Designing an antibody against a FeoA-like domain

A lysine projects from a helix of the target, offering a positive charge beside a patch of hydrophobic side chains and exposed backbone. The target is a ferrous iron transporter FeoA-like domain-containing protein from Bacillota, and the binder is an antibody Fv. All structures and outcomes here are computed predictions, plausible but untested by experiment.

Target sequence: MALTKLGPGKNCRIKKINAGMMATKRLYEMGLNTGSKIKVVKNDIGPVIVSIYGNKIALGRGLAEKIIVVN

Starting design: VH: EVQLVESGGGLVQPGGSLRLSCAASGFTLSSYYMNWVRQAPGKGLEWVGQISSEIDDSTTHYAESVKGRFTISRDDSKNSLYLQMNSLKTEDTAVYYCARRGDYDEDNPEYWGQGTTVTVSS VL: DIVMTQTPLSLSVTPGQPASISCKSSQSLVVVIGEGGVNWVLQKPGQSPQRLIYETSNRDSGVPDRFSGSGSGTDFTLKISRVEAEDVGVYYCMQSYQLWTFGQGTKLEIK

Binder residues carry H: or L: for the heavy or light chain, target residues have no prefix, and numbering is sequential along each chain. The lysine is K66, which faces CDR-H3, while CDR-H2 meets K5, R61 and E65, and CDR-L1 runs along A58 to G62. Each design is made from and compared with the reference, the best so far, initially the starting design.

H:D103 and H:D105 form salt bridges with K66, which H:N108 only grazes. Is binding gained or reduced with H:D103→E, H:D105→I and H:N108→E? Reduced, the prediction says, and the reference stands. No reliable pose emerges, though isoleucine plainly cannot supply a salt bridge.

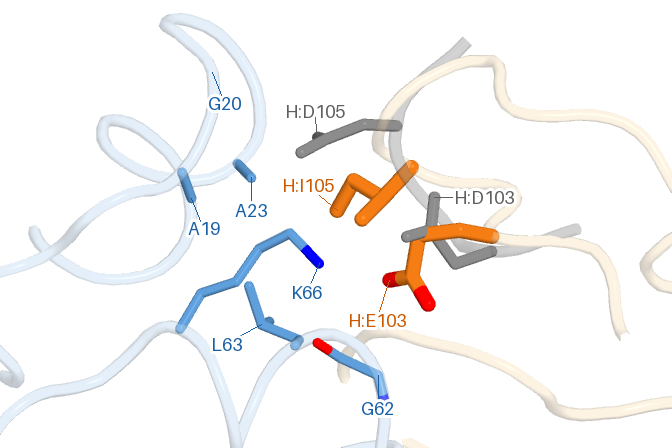
H:D103→E and H:D105→I near A19, G20 and K66, with old side chains gray, new ones orange and target residues blue. Each close-up shows one of several predicted models, with close polar atoms joined by dashes; only those that persist from model to model count as bonds in the text.

H:S53 hydrogen-bonds to E65, H:N108 grazes K66, and L:V38 has no lasting target contact. In which direction do H:S53→T, H:N108→R and L:V38→L push predicted binding? Sharply upward, and all three enter the reference. H:T53 keeps the hydrogen bond and also rests against E65, while the other new residues make no steady contact. H:Y33 switches its hydrogen bond from R61 to E65, H:D105 reaches A19, and L:V32 trades packing on M30 for A58. Threonine's extra methyl may tighten the fit, but its share is not isolated.

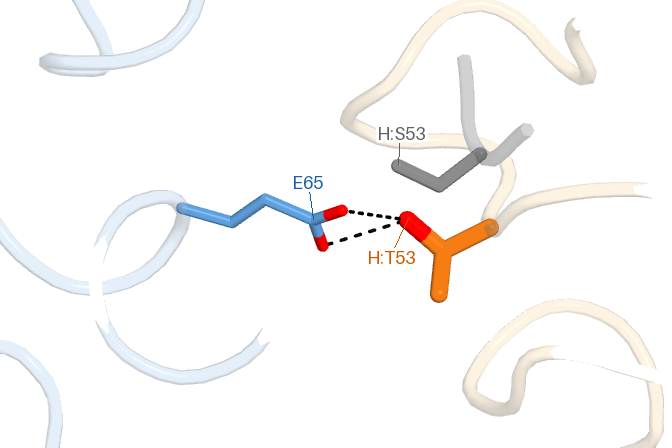
H:S53→T beside E65.

H:D57 pairs with K5, L:G34 brushes G60 and L63, and L:E35 hydrogen-bonds to the backbone of G62 and L63. Could H:D57→E, L:G34→H and L:E35→Y boost binding? No, they likely reduce it greatly, and they are dropped. There is no trustworthy pose. Glutamate suits the free backbone NH groups at the start of a helix, so its loss is one possible cause.

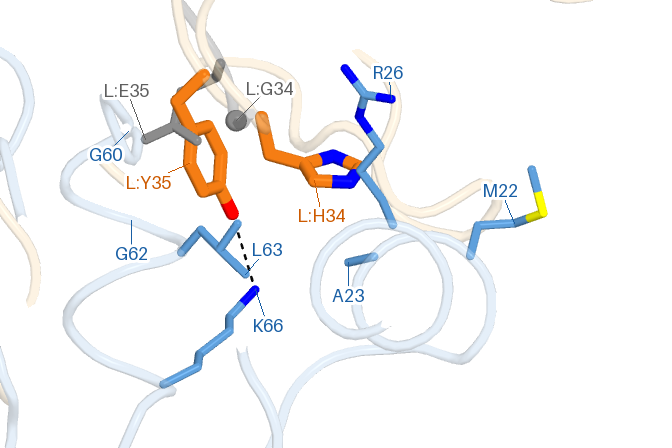
L:E35→Y and L:G34→H near G60, G62 and L63.

H:D56 pairs with R61 but sits near the like-charged E65, H:D105 holds K66 and the G20 backbone, and L:V32 lies against I57 and A58. Should we worry about H:D56→Q, H:D105→L and L:V32→M? Yes, binding is predicted to worsen, so the reference stays. H:Q56 hydrogen-bonds to T4 and R61, H:L105 moves onto M22 and A23, and L:M32 keeps the backbone bond to A58. H:E106 steps in at G20 and K66, but these contacts apparently fail to repay the lost salt bridges and H:Y104's lost packing.

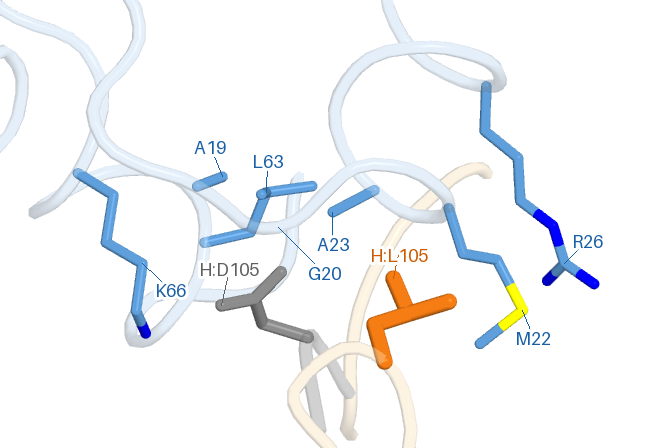
H:D105→L near G20, M22, A23 and K66.

H:Y104 rests on A23 and L63, L:V30 skims A58, and L:E35 bonds to the backbone of G62 and L63. Do H:Y104→F, L:V30→I and L:E35→L raise binding? They don't; predicted binding falls steeply, and none is kept. No dependable pose shows why, although leucine cannot make glutamate's side-chain hydrogen bonds.

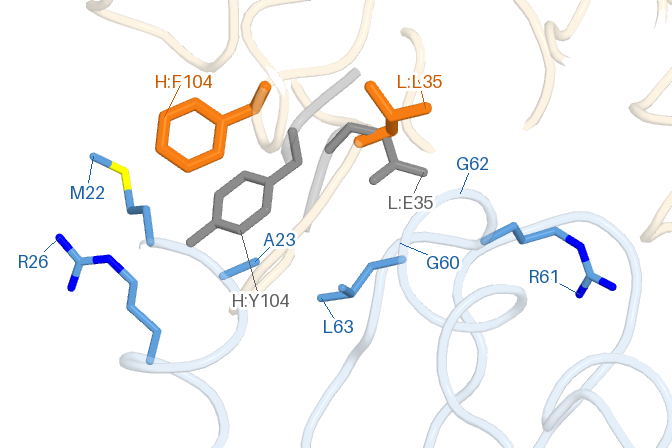
H:Y104→F and L:E35→L near A23, G62 and L63.

H:T53 bonds to E65, H:D105 pairs with K66, and L:Y97 leans on P47. Is binding gained or reduced with H:T53→R, H:D105→T and L:Y97→R? Greatly reduced in the model, so they are discarded. The pose shifts, neither arginine finds a steady partner, and H:D56 loses R61. H:T105 still hydrogen-bonds to G20 and K66, and H:E106 gains a salt bridge to K66, suggesting that much of the damage lies elsewhere.

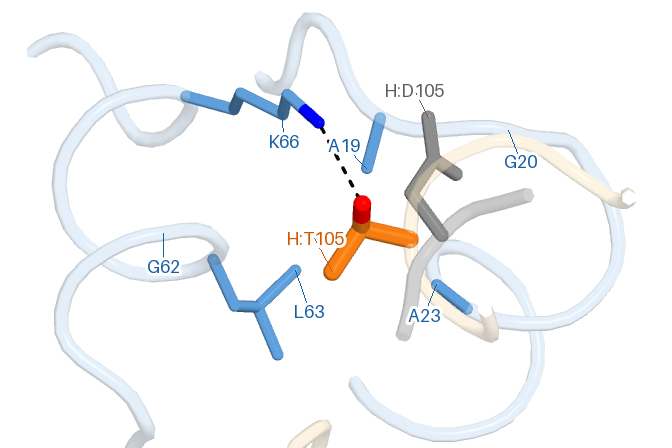
H:D105→T near G20, L63 and K66.

L:I33 nestles among R26, L27, M30, L59 and L63, its backbone bonded to those of A58 and G60. L:G34 brushes G60 and L63, and H:D105 holds K66. Which way do H:D105→Q, L:I33→M and L:G34→D push modelled binding? Far downward, leaving the reference unchanged. The new residues make only glancing contact, and H:Y104 leaves A23 and L63. Both loops seem to lose their seating.

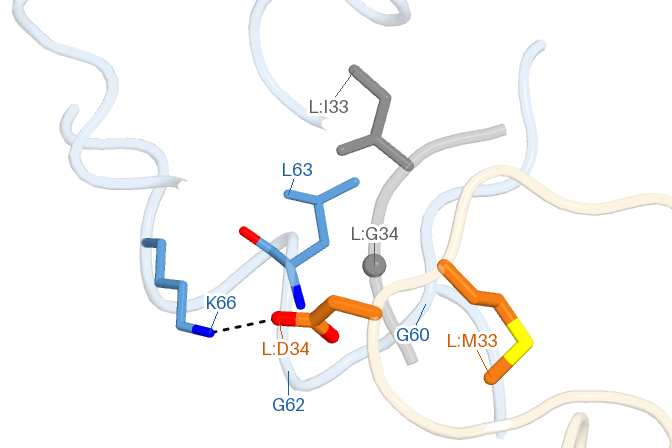
L:I33→M and L:G34→D near G60, G62 and L63, with the old binder laid onto the new pose.

Could L:I33→F alone, putting a larger side chain into that hollow by L27, M30 and L59, boost binding? No, it likely weakens it severely, and isoleucine stays. L:F33 retains the old contacts and adds A23, but L:V32 loses its packing on I57 and its backbone bond to A58, and L:E35 no longer rests on G62. The ring probably fits only by displacing its neighbours, so an added contact can be a net loss.

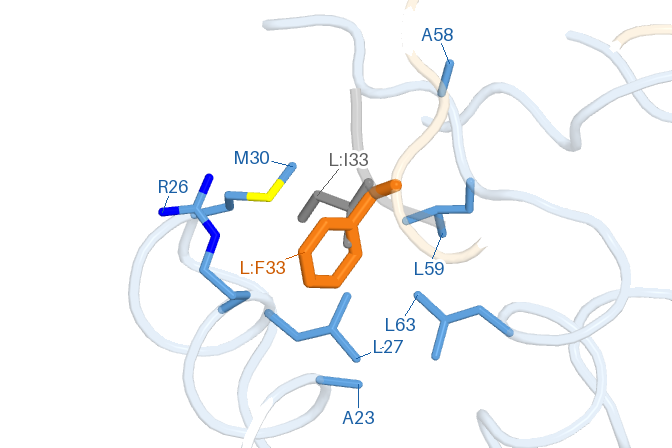
L:I33→F among A23, R26, L27, M30, L59 and L63.

With H:D105 on K66, L:I33 in its hollow and L:Y97 on P47, is there reason to fear H:D105→H, L:I33→N and L:Y97→F? Yes, binding is predicted to worsen greatly, and they are set aside. The model finds no convincing pose. Polar asparagine should suit hydrophobic surroundings poorly, and histidine lacks the negative charge that complements K66.

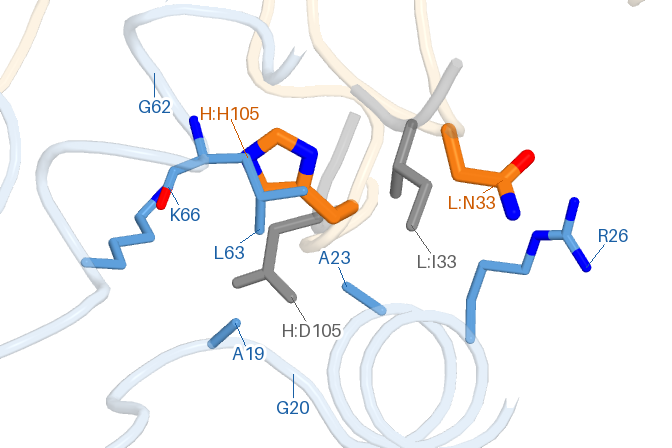
L:I33→N and H:D105→H near R26, L63 and K66.

L:Q98 lies against I45 and G46, while L:G36 and L:T56 have no steady target partner. Do L:G36→A, L:T56→I and L:Q98→R raise binding? They don't; computed binding drops sharply, and the reference holds. With the pose uncertain, contacts cannot explain the drop.

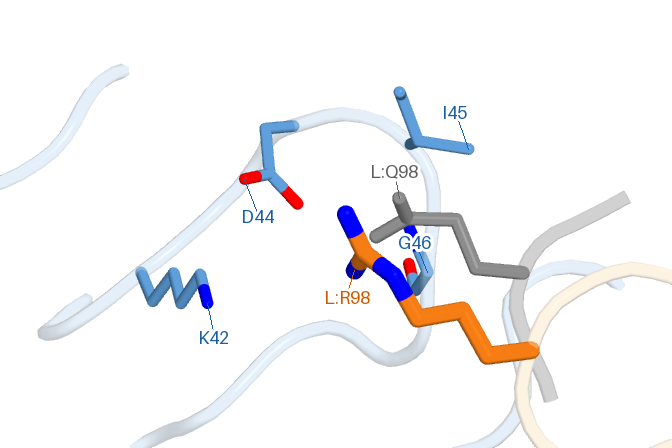
L:Q98→R near K42, D44, I45 and G46.

H:D105 engages G20 and K66, L:E35 the G62 and L63 backbone, and L:Y97 the ring of P47. Is binding gained or reduced with H:D105→E, L:E35→T and L:Y97→V? Much reduced, by prediction, and none carries forward. No pose is reliable, but threonine and valine may be too short to reach the old partners, and glutamate may misplace the charge it preserves.

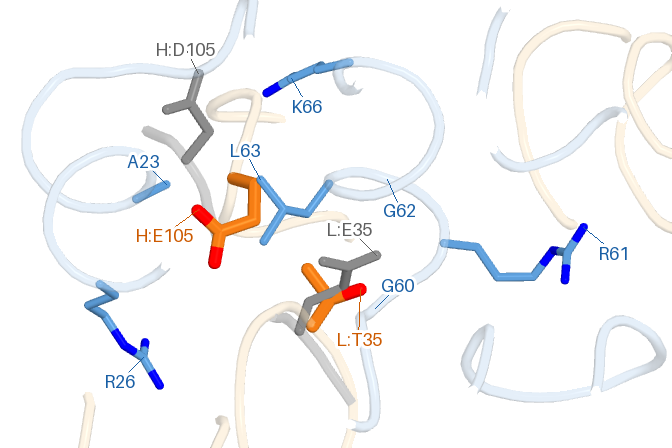
H:D105→E and L:E35→T near G62, L63 and K66.

H:P109, in CDR-H3, makes no lasting contact with the target. In which direction does H:P109→R push predicted binding? Upward, and this design becomes the reference. The arginine has no steady contact either, so the interface does not explain the gain. Replacing proline might let the loop settle more comfortably.

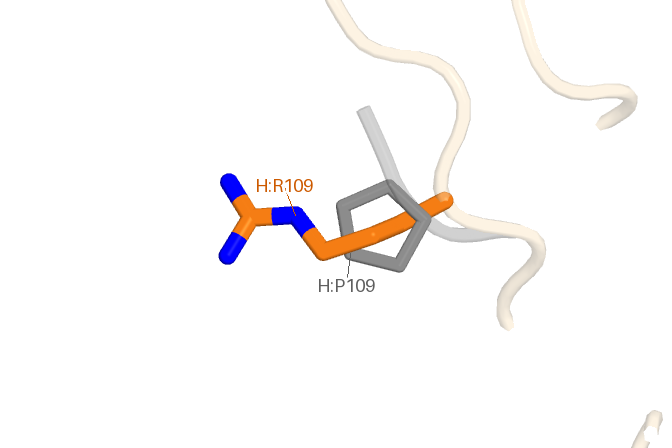
H:P109→R, with no target residue close enough to draw.

H:R101 grazes G62, H:D103 pairs with K66, and H:Y104 covers A23 and L63. Could H:R101→S, H:D103→W and H:Y104→W strengthen binding? No, a large loss is expected, and they are dropped. H:S101 has no stable contact, H:W103 lies on G62, and H:W104 meets A23 and R26. Although H:E106 picks up a salt bridge to K66, H:D105 loses packing there and on A19. The bulky rings may disturb the acidic cluster around the lysine.

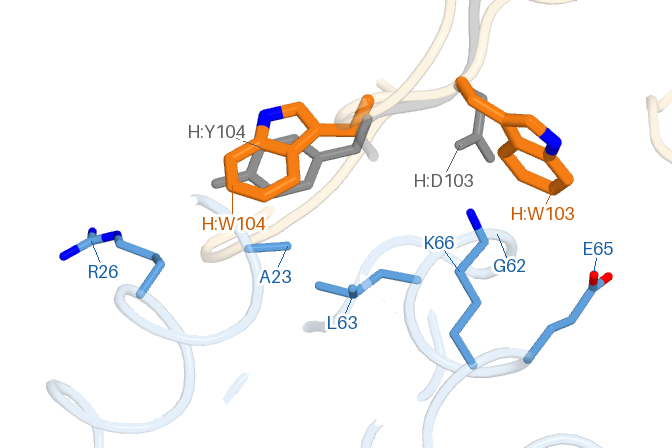
H:Y104→W and H:D103→W near A23, R26, G62 and K66.

L:G34 makes only light contact with G60 and L63. Should L:G34→H on its own concern us? Yes, predicted binding is far worse, with no credible pose, and glycine stays. This mutation could therefore have sufficed to sink the earlier design containing it. The loop may need glycine's small size or its unusual backbone angles.

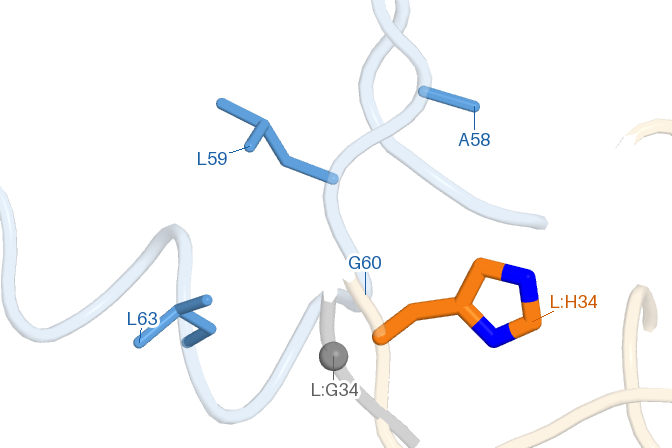
L:G34→H near A58, L59, G60 and L63.

H:R101 skims G62, H:Y104 sits on A23 and L63, and L:Y97 on P47. Do H:R101→F, H:Y104→H and L:Y97→R raise binding? They don't; the model lowers it heavily, and the reference remains. The pose is unresolved, so lost tyrosine packing is only a guess at the cause.

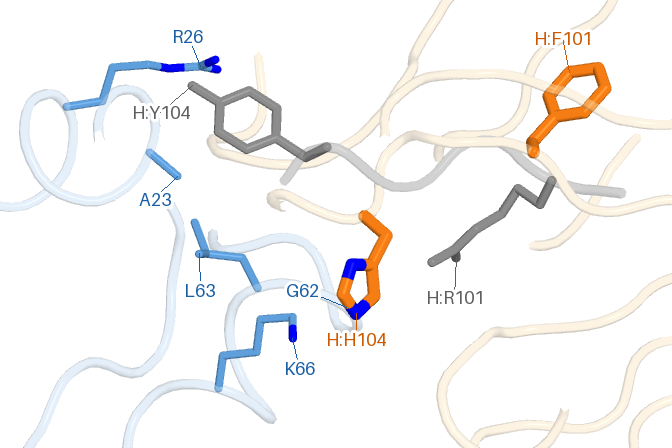
H:Y104→H and H:R101→F near A23, G62 and L63.

H:Y104 touches A23 and L63, L:V31 lightly meets P47 and A58 to G60, and L:G34 brushes G60 and L63. Is binding gained or reduced with H:Y104→R, L:V31→I and L:G34→E? Strongly reduced in the prediction, so none is adopted. No firm pose appears. Replacing the glycine is a suspect, though the other mutations may contribute.

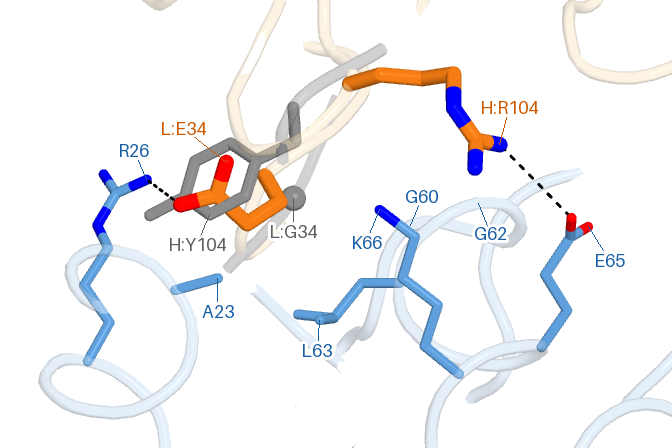
H:Y104→R and L:G34→E near A23, R26, G60 and L63.

Asparagine can often adopt the backbone angles of a glycine in a turn. Which way does L:G34→N, at the light contact with G60 and L63, push computed binding? Steeply downward, again without a dependable pose, and glycine is retained. Since both histidine and asparagine fail alone, there may be no room for a side chain here.

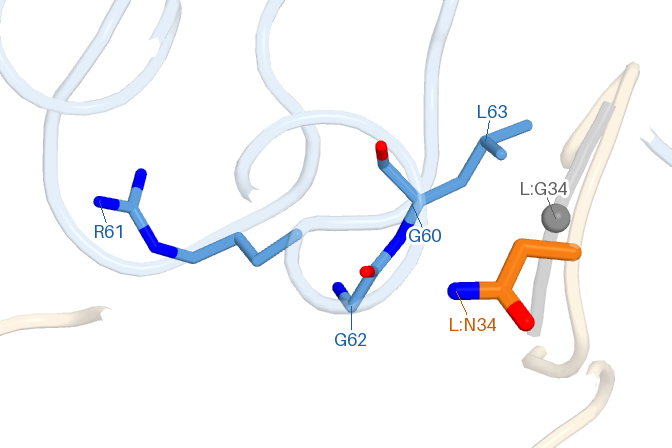
L:G34→N near G60, R61, G62 and L63.

The best design overall carries H:S53→T, H:N108→R, H:P109→R and L:V38→L. Its interface is modelled with confidence, and it is predicted to bind far better than the start.

Final design: VH: EVQLVESGGGLVQPGGSLRLSCAASGFTLSSYYMNWVRQAPGKGLEWVGQISTEIDDSTTHYAESVKGRFTISRDDSKNSLYLQMNSLKTEDTAVYYCARRGDYDEDRREYWGQGTTVTVSS VL: DIVMTQTPLSLSVTPGQPASISCKSSQSLVVVIGEGGLNWVLQKPGQSPQRLIYETSNRDSGVPDRFSGSGSGTDFTLKISRVEAEDVGVYYCMQSYQLWTFGQGTKLEIK

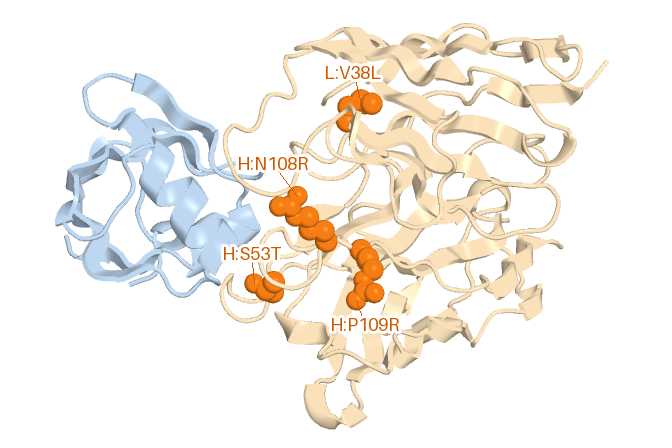
The whole final complex, with the target pale blue, the binder pale orange and side chains that differ from the start as orange spheres.

The predictions favor a CDR-L1 that lies close along the target's backbone: L:V32 and L:I33 bonded to A58, isoleucine filling the hydrophobic hollow, glycine at L:34, and glutamate at L:35 meeting the G62 backbone. In CDR-H3 they favor short acids at H:103 and H:105 around K66, with H:Y104 over A23 and L63, and arginine over proline at H:109, outside the contact surface. H:T53 and H:Y33 offer hydroxyls to E65, H:D56 and H:D57 pair with R61 and K5, and L:Y97, L:Q98 and L:L99 cover the loop from I45 to P47.

The changes the predictions most clearly disfavor, each tested alone, are phenylalanine at L:33 and histidine or asparagine in place of L:G34. Replacing the interface acids or tyrosines also looks unwise, although that evidence comes only from combined mutations.